Client: The target is a Bacillaceae UDP-4-amino-4,6-dideoxy-N-acetyl-beta-L-altrosamine N-acetyltransferase: MAQLIDYELITINETYLSLLLKWRNSDHIRAHMYSDHRITMEEHRNWYSKVQTDDTVMVKVCCYQGCPIGVVNINDINRKHERCYWGFYIGDVNAPKGSGTMMGILALDFIFKELKIRKLCAEVIDFNEKSFHYHKKLGFVPEGRFRNHITKNGNEVDVIPMALFADRWEEAKNNLLSRHSSS

The starting minibinder is: MRRFSRSGRERRMLNRARRFLLQFGRDSRGGDGRRELFSLFRAQVDFYRRRGLDVRELVELFAEVVFSQ

Computed backbone of the complex, before any changes:
Amino acid sequence: MAQLIDYELITINETYLSLLLKWRNSDHIRAHMYSDHRITMEEHRNWYSKVQTDDTVMVKVCCYQGCPIGVVNINDINRKHERCYWGFYIGDVNAPKGSGTMMGILALDFIFKELKIRKLCAEVIDFNEKSFHYHKKLGFVPEGRFRNHITKNGNEVDVIPMALFADRWEEAKNNLLSRHSSS
Amino acid sequence: MRRFSRSGRERRMLNRARRFLLQFGRDSRGGDGRRELFSLFRAQVDFYRRRGLDVRELVELFAEVVFSQ
Repeated sequence: MAQLIDYELITINETYLSLLLKWRNSDHIRAHMYSDHRITMEEHRNWYSKVQTDDTVMVKVCCYQGCPIGVVNINDINRKHERCYWGFYIGDVNAPKGSGTMMGILALDFIFKELKIRKLCAEVIDFNEKSFHYHKKLGFVPEGRFRNHITKNGNEVDVIPMALFADRWEEAKNNLLSRHSSS
Repeated sequence: MRRFSRSGRERRMLNRARRFLLQFGRDSRGGDGRRELFSLFRAQVDFYRRRGLDVRELVELFAEVVFSQ
């Protein structure tokens, strides 16, 4: 059974650039992005350079037993309002069962405890039922519906804004750890 | 006396590392891919060392991966 102690978040560095590009350009990851555009290595290196100097963005690589399995993007970090957004994906199709939950726990601990965020926001495309369920499982609550907010594959689709507050995270985390160990 | 369960866990970790490195090497052929493969191997060594695990078998496994490329 995969355990939380086997996972770690590592700040992105050049070691991970080729792997992240491959993941980002894969069909299963692109299907759930706002943009369906394939990214060139030049565009990817430009993005990395911006990440290195933009204090409103952080990118973490999630590793299981030293092997990269996923990415957490923390963006729009607003220190005045103690609010940010996040996005994530599991890139390694062979990642252990439950890796998304373990990555989420590590990321939310970092966001709420290290970054001292009060309100964590997410935007979920309405047809992405897995992401919606995942966010609900982590304790996020919907805050509305942005009608026809983006265009995806020639269709206008809704986006569901969701949020999780710092003062609710420890309870949500304990519930997650209980459910993961049961069965 | 041997500690069987500890050896079994370490073997499963090594097999996962092997599968990852082989897949990454296959997908990232070329000079840059080899350098990145070596860098990912070093990250795995660092993980083992932080956990007090013996890195010698990991090094031997990496050599096997390199020869299979």

Where do they meet?

Consultant: Every structure and outcome here is a prediction, with no measurement behind it. Two binder helices cover the target's Y64–P68 hairpin turn. On one side lie the target's acidic D6 and E8, and on the other a helix bearing T15, Y16, L19 and K22.

Client: The first mutant is A17G/F20D/L40F/F47L. Binder A17 grazes target C67, F20 rests on L19, C67 and P68, L40 on T15, Y16 and P68, and F47 on Q65 and G66. Does it strengthen, weaken or preserve binding?

Consultant: Weakens, by this estimate. No reliable pose emerges. Placing a charge on a nonpolar patch may hurt, but the four effects are inseparable.

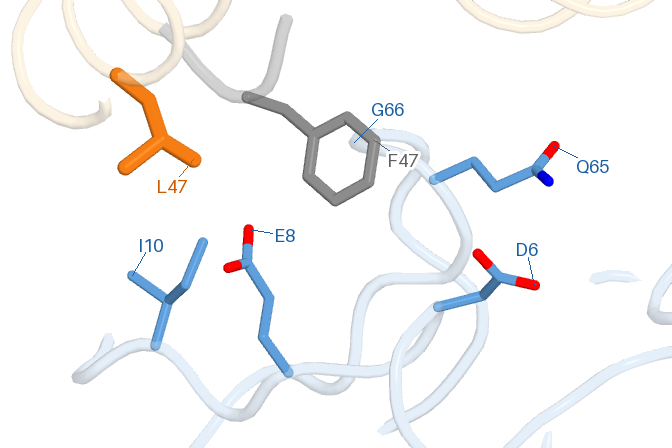
F47L laid onto the earlier pose near target Q65 and G66, with the old side chain gray, the new orange and target residues blue. Throughout, dashed lines are the polar contacts of just the one model drawn; only those that persist from model to model count as bonds in the text.

Client: F24I/F47H replaces a ring brushing target L19 and the ring over Q65 and G66. Is it beneficial, detrimental or neutral?

Consultant: Detrimental, as modelled, with an uncertain pose. Either phenylalanine may supply a broad nonpolar face that its replacement lacks.

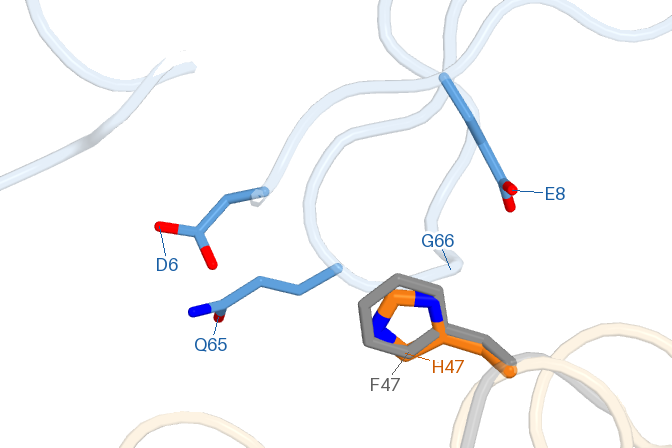
F47H beside target D6, Q65 and G66.

Client: Next is R12H/R16T. Binder R12 has no lasting contact, while R16 lies against target Y64 and P96 and hydrogen-bonds to N94's backbone. Is this a stronger partner?

Consultant: Yes, a stronger one is predicted, and it becomes the incumbent. H12 hydrogen-bonds to target Y64, and T16 packs on Y64 and hydrogen-bonds to Q65. Shorter polar side chains may fit the turn with less flexibility to lose, though neither earns credit alone.

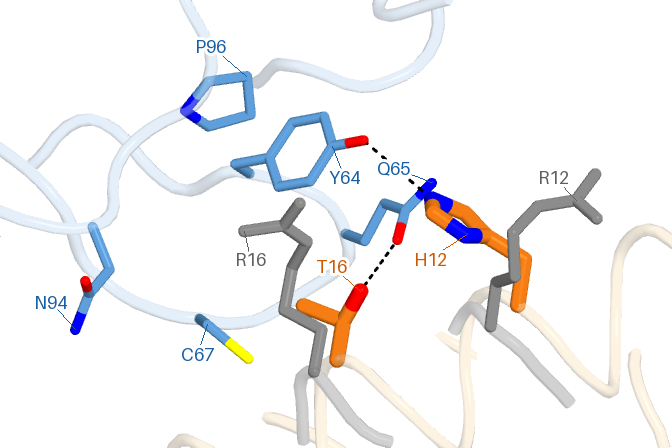
R12H/R16T near target Y64, Q65 and N94.

Client: Evaluate the effect of E36N/S39A/R50Y/R51D on affinity. Binder E36 hydrogen-bonds to target S18, S39 touches T15, and both arginines now pair with E8.

Consultant: Predicted affinity falls sharply, and no placement is trustworthy. Removing two positive charges and adding a negative one near target E8 is a plausible cause.

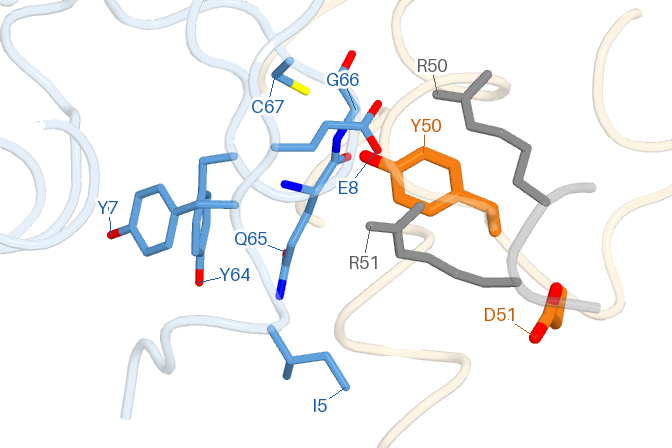
R50Y/R51D laid onto the earlier pose near target I5 and E8.

Client: Would F20R/F47M outcompete the incumbent? Binder F20 covers target C67 and P68, and F47 covers Q65 and G66.

Consultant: No, it is expected to lose heavily, with no dependable pose. Arginine may be awkward on that nonpolar patch, and flexible methionine may cover the turn poorly.

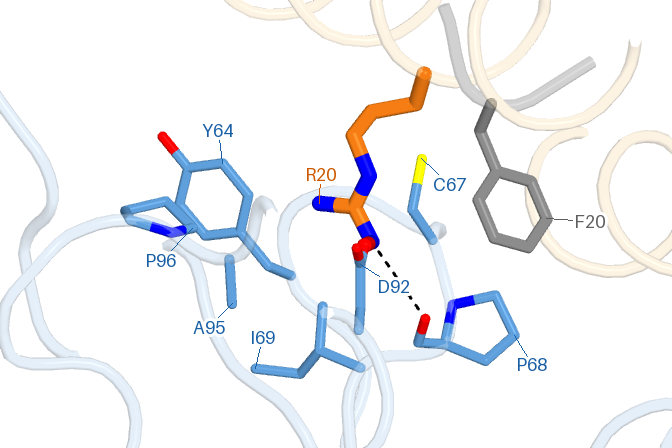
F20R near target C67, P68 and D92.

Client: R9K/R51A alters the binder's salt bridges to target D6 and E8, respectively. What is your estimate for binding?

Consultant: It weakens, by this estimate. K9 keeps the D6 bridge, but A51 loses contact. Binder D32 gains a bridge to target R45 and E36 packs on T15, while the T16–Q65 hydrogen bond and F47–G66 packing disappear. The missing charge at 51 seems the likelier cost.

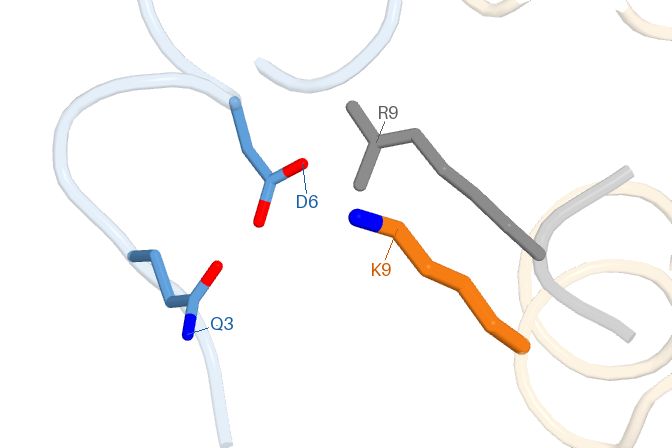
R9K beside target Q3 and D6.

Client: Choose a label for L40K/A43M. Binder L40 sits on target Y16 and P68, and A43 just reaches Y16.

Consultant: Strongly detrimental in the prediction, with the pose unresolved. Lysine could bury a charge between two rings, and methionine could crowd the space nearby.

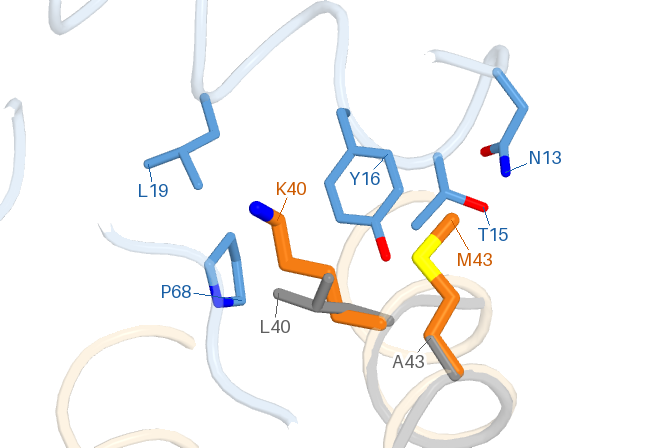
L40K/A43M laid onto the earlier pose near target Y16 and P68.

Client: Is A17M/R19Y/F20M/F47L a stronger partner? Binder A17 grazes target C67, R19 pairs with D92 and touches N94, F20 covers C67 and P68, and F47 covers Q65 and G66.

Consultant: No, a much weaker one is predicted, without a credible pose. Staying hydrophobic at 20 and 47 does not rescue it, so shape or the removed salt bridge may matter.

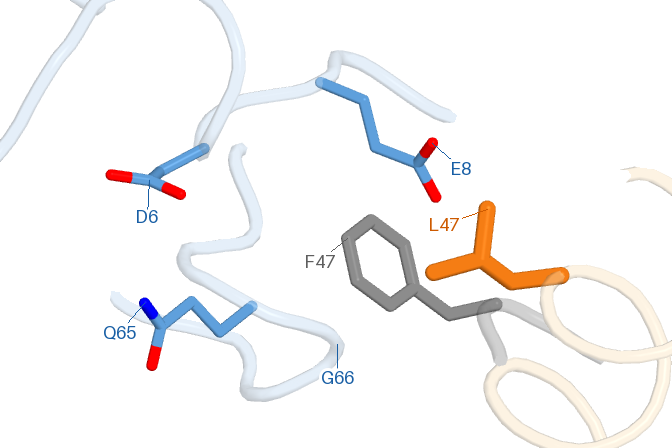
F47L laid onto the earlier pose near target Q65 and G66.

Client: How does F20L/R50E affect affinity? It replaces the ring on target C67 and P68 and an arginine paired with E8.

Consultant: Computed affinity drops steeply, leaving the binder's position uncertain. Glutamate probably repels target E8, and leucine's share is unknown.

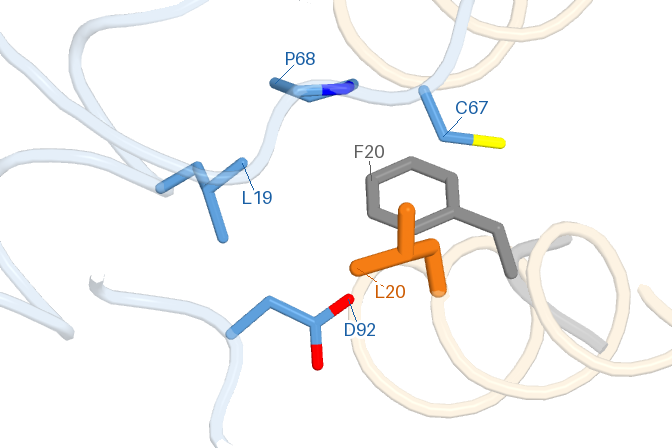
F20L near target L19, C67 and P68.

Client: Would F4I/R51Y outcompete the incumbent? Binder F4, in a loop, has no persistent contact, and R51 pairs with target E8.

Consultant: No, plausibly it would lose, as modelled. I4 stays out of contact, while Y51 packs on target I5 and hydrogen-bonds to its backbone. That apparently cannot replace a positive charge beside this acidic strand.

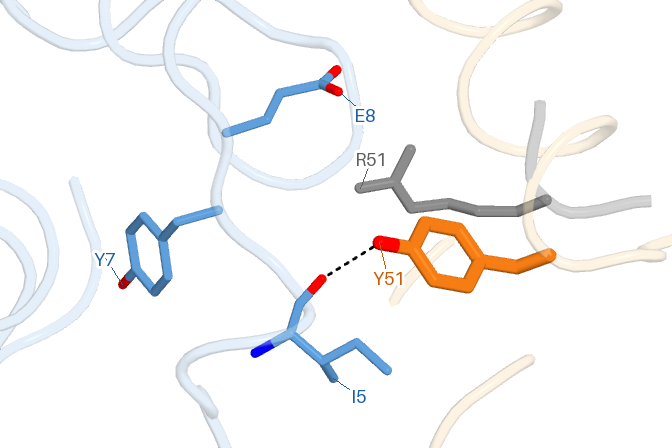
R51Y beside target I5, Y7 and E8.

Client: F20I/E36H changes the ring on target C67 and P68 and the hydrogen-bond partner of S18. Does binding strengthen, weaken or hold?

Consultant: It weakens greatly, by this estimate. Branched isoleucine or bulky histidine may fit badly, but with no reliable pose the contacts cannot say.

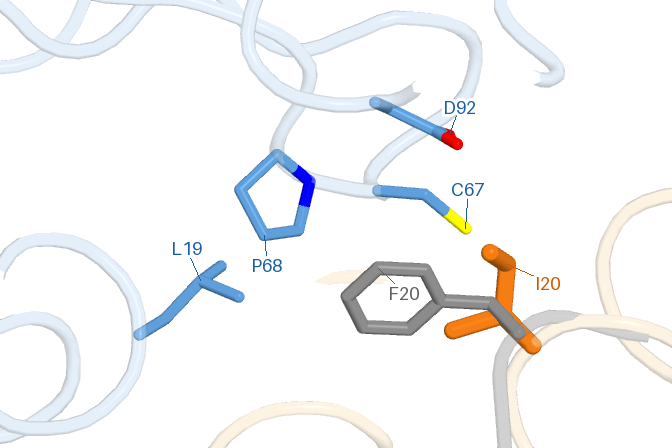
F20I near target L19, C67 and P68.

Client: Which label suits A43N/Q44I? Binder A43 skims target Y16, and Q44 skims G66 and C67.

Consultant: Strongly beneficial, as predicted, making it the incumbent. I44 packs on target G66 and C67, N43 lightly touches Y16 and G66, and binder D27 settles against K22. Isoleucine probably seals the turn, where glycine permits a close approach, though asparagine may contribute.

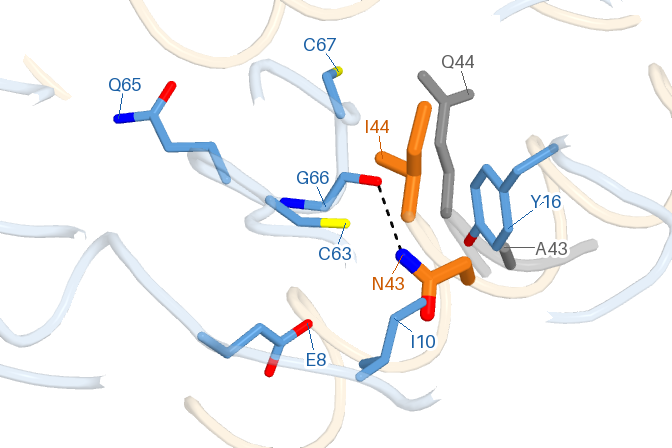
A43N/Q44I near target Y16, G66 and C67.

Client: Is F20S/Q23L/D32E/E36A a stronger partner? Binder F20 rests on target L19, C67 and P68, Q23 brushes K22, D32 brushes R45, and E36 hydrogen-bonds to S18.

Consultant: Yes, it is predicted to be stronger and takes over as incumbent. S20 touches target C67, L23 grazes L19 and K22, E32 has no stable contact, and A36 packs on T15. Binder T16 gains C67 and F24 gains P68, while the D27–K22 and L40–P68 contacts vanish. Small serine may let its neighbours close in, as larger replacements might not. Its own contribution is unknown, but the ring at 20 is dispensable in this setting.

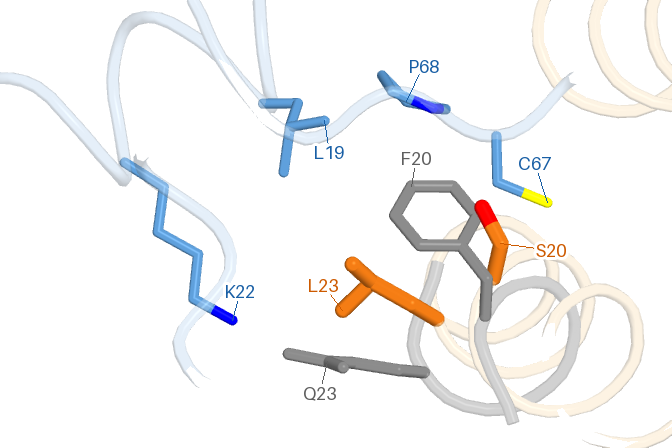
F20S/Q23L near target L19, K22, C67 and P68.

Client: Evaluate F24V/D46R. Binder F24 now lies on target L19 and P68, and D46 has no regular partner.

Consultant: Predicted affinity decreases. R46 forms a salt bridge with target E8, but V24 loses contact. Valine seems too short for the patch, and the added bridge does not compensate.

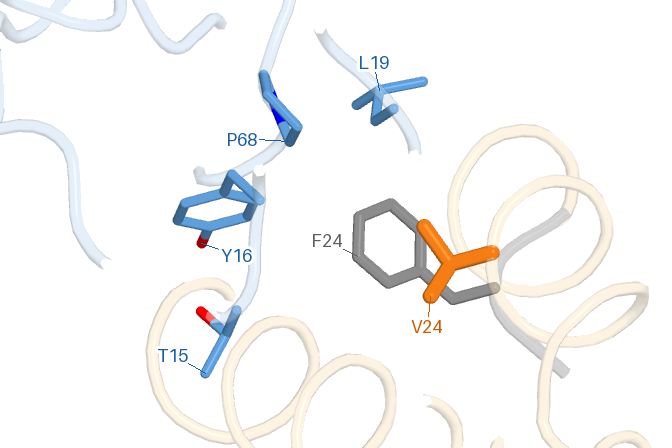
F24V near target L19 and P68.

Client: Would R9Y/F47S outcompete the incumbent? Binder R9 pairs with target D6, and F47 spans D6, Q65 and G66.

Consultant: No, it is expected to lose by a wide margin. Y9 hydrogen-bonds to target D6, and S47 touches only Q65. Binder S39 gains a hydrogen bond to T15 and R51 a bridge to D6, but lost charge at 9 and reduced coverage of the turn probably outweigh them.

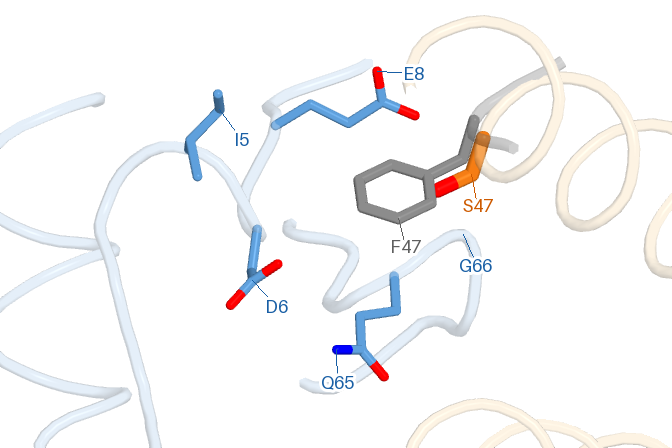
F47S near target D6, Q65 and G66.

Client: What is your estimate for R9Y/R19E/L23F/F24V? Binder R9 pairs with target D6, R19 grazes N94, L23 grazes L19 and K22, and F24 covers L19 and P68.

Consultant: Predicted binding weakens greatly. Y9 hydrogen-bonds to target D6 and Q65, E19 still grazes N94, and V24 only brushes K22. Binder F23 packs on target L19, K22 and W23, with a backbone hydrogen bond to K22. D27–K22 and L40–P68 packing return, and S39 hydrogen-bonds to T15. These gains apparently cannot offset losing the binder's D6 bridge and its ring at 24.

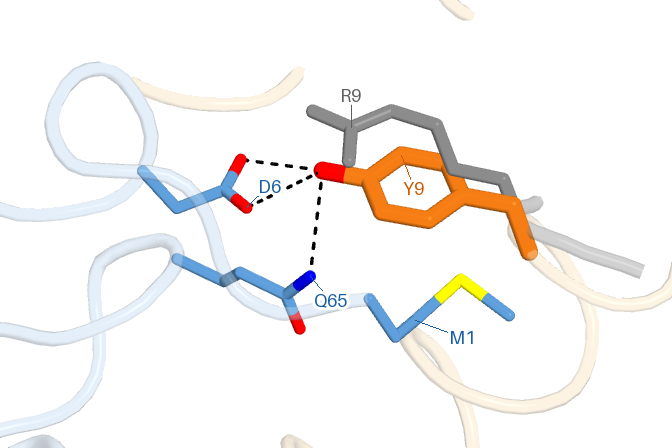
R9Y beside target M1, D6 and Q65.

Client: Which design is best overall, and what does this target want?

Consultant: The best carries R12H/R16T/F20S/Q23L/D32E/E36A/A43N/Q44I and is predicted to bind far better than the start, with a confidently modelled interface.

Its sequence is: MRRFSRSGRERHMLNTARRSLLLFGRDSRGGEGRRALFSLFRNIVDFYRRRGLDVRELVELFAEVVFSQ

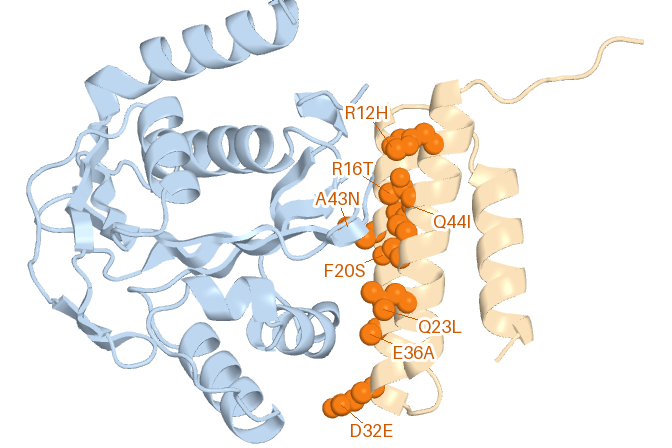
The final complex, with the target pale blue, the binder pale orange and side chains differing from the start as orange spheres.

Consultant: The predictions favor a close fit around the target's Y64–P68 turn. Binder F47 and I44 supply nonpolar cover, M13 packs on Q65, and F24 spans L19 and P68. Compact polar residues add hydrogen bonds: binder H12 to target Y64, T16 to Q65, and N43 to G66's backbone. Small binder residues suit the remaining contacts, with S20 against target C67, and A36 and S39 against T15. Along the acidic strand, arginines are favored: binder R9 pairs with target D6, R50 pairs with E8, and R51 hydrogen-bonds to I5's backbone.

Substitutions always come in groups here, so individual preferences are inferences. They argue against neutralizing or reversing those arginines, replacing the binder's rings at 24 and 47, or putting charge at 20 or 40. Extra contacts elsewhere do not appear to repay losing those charges or rings.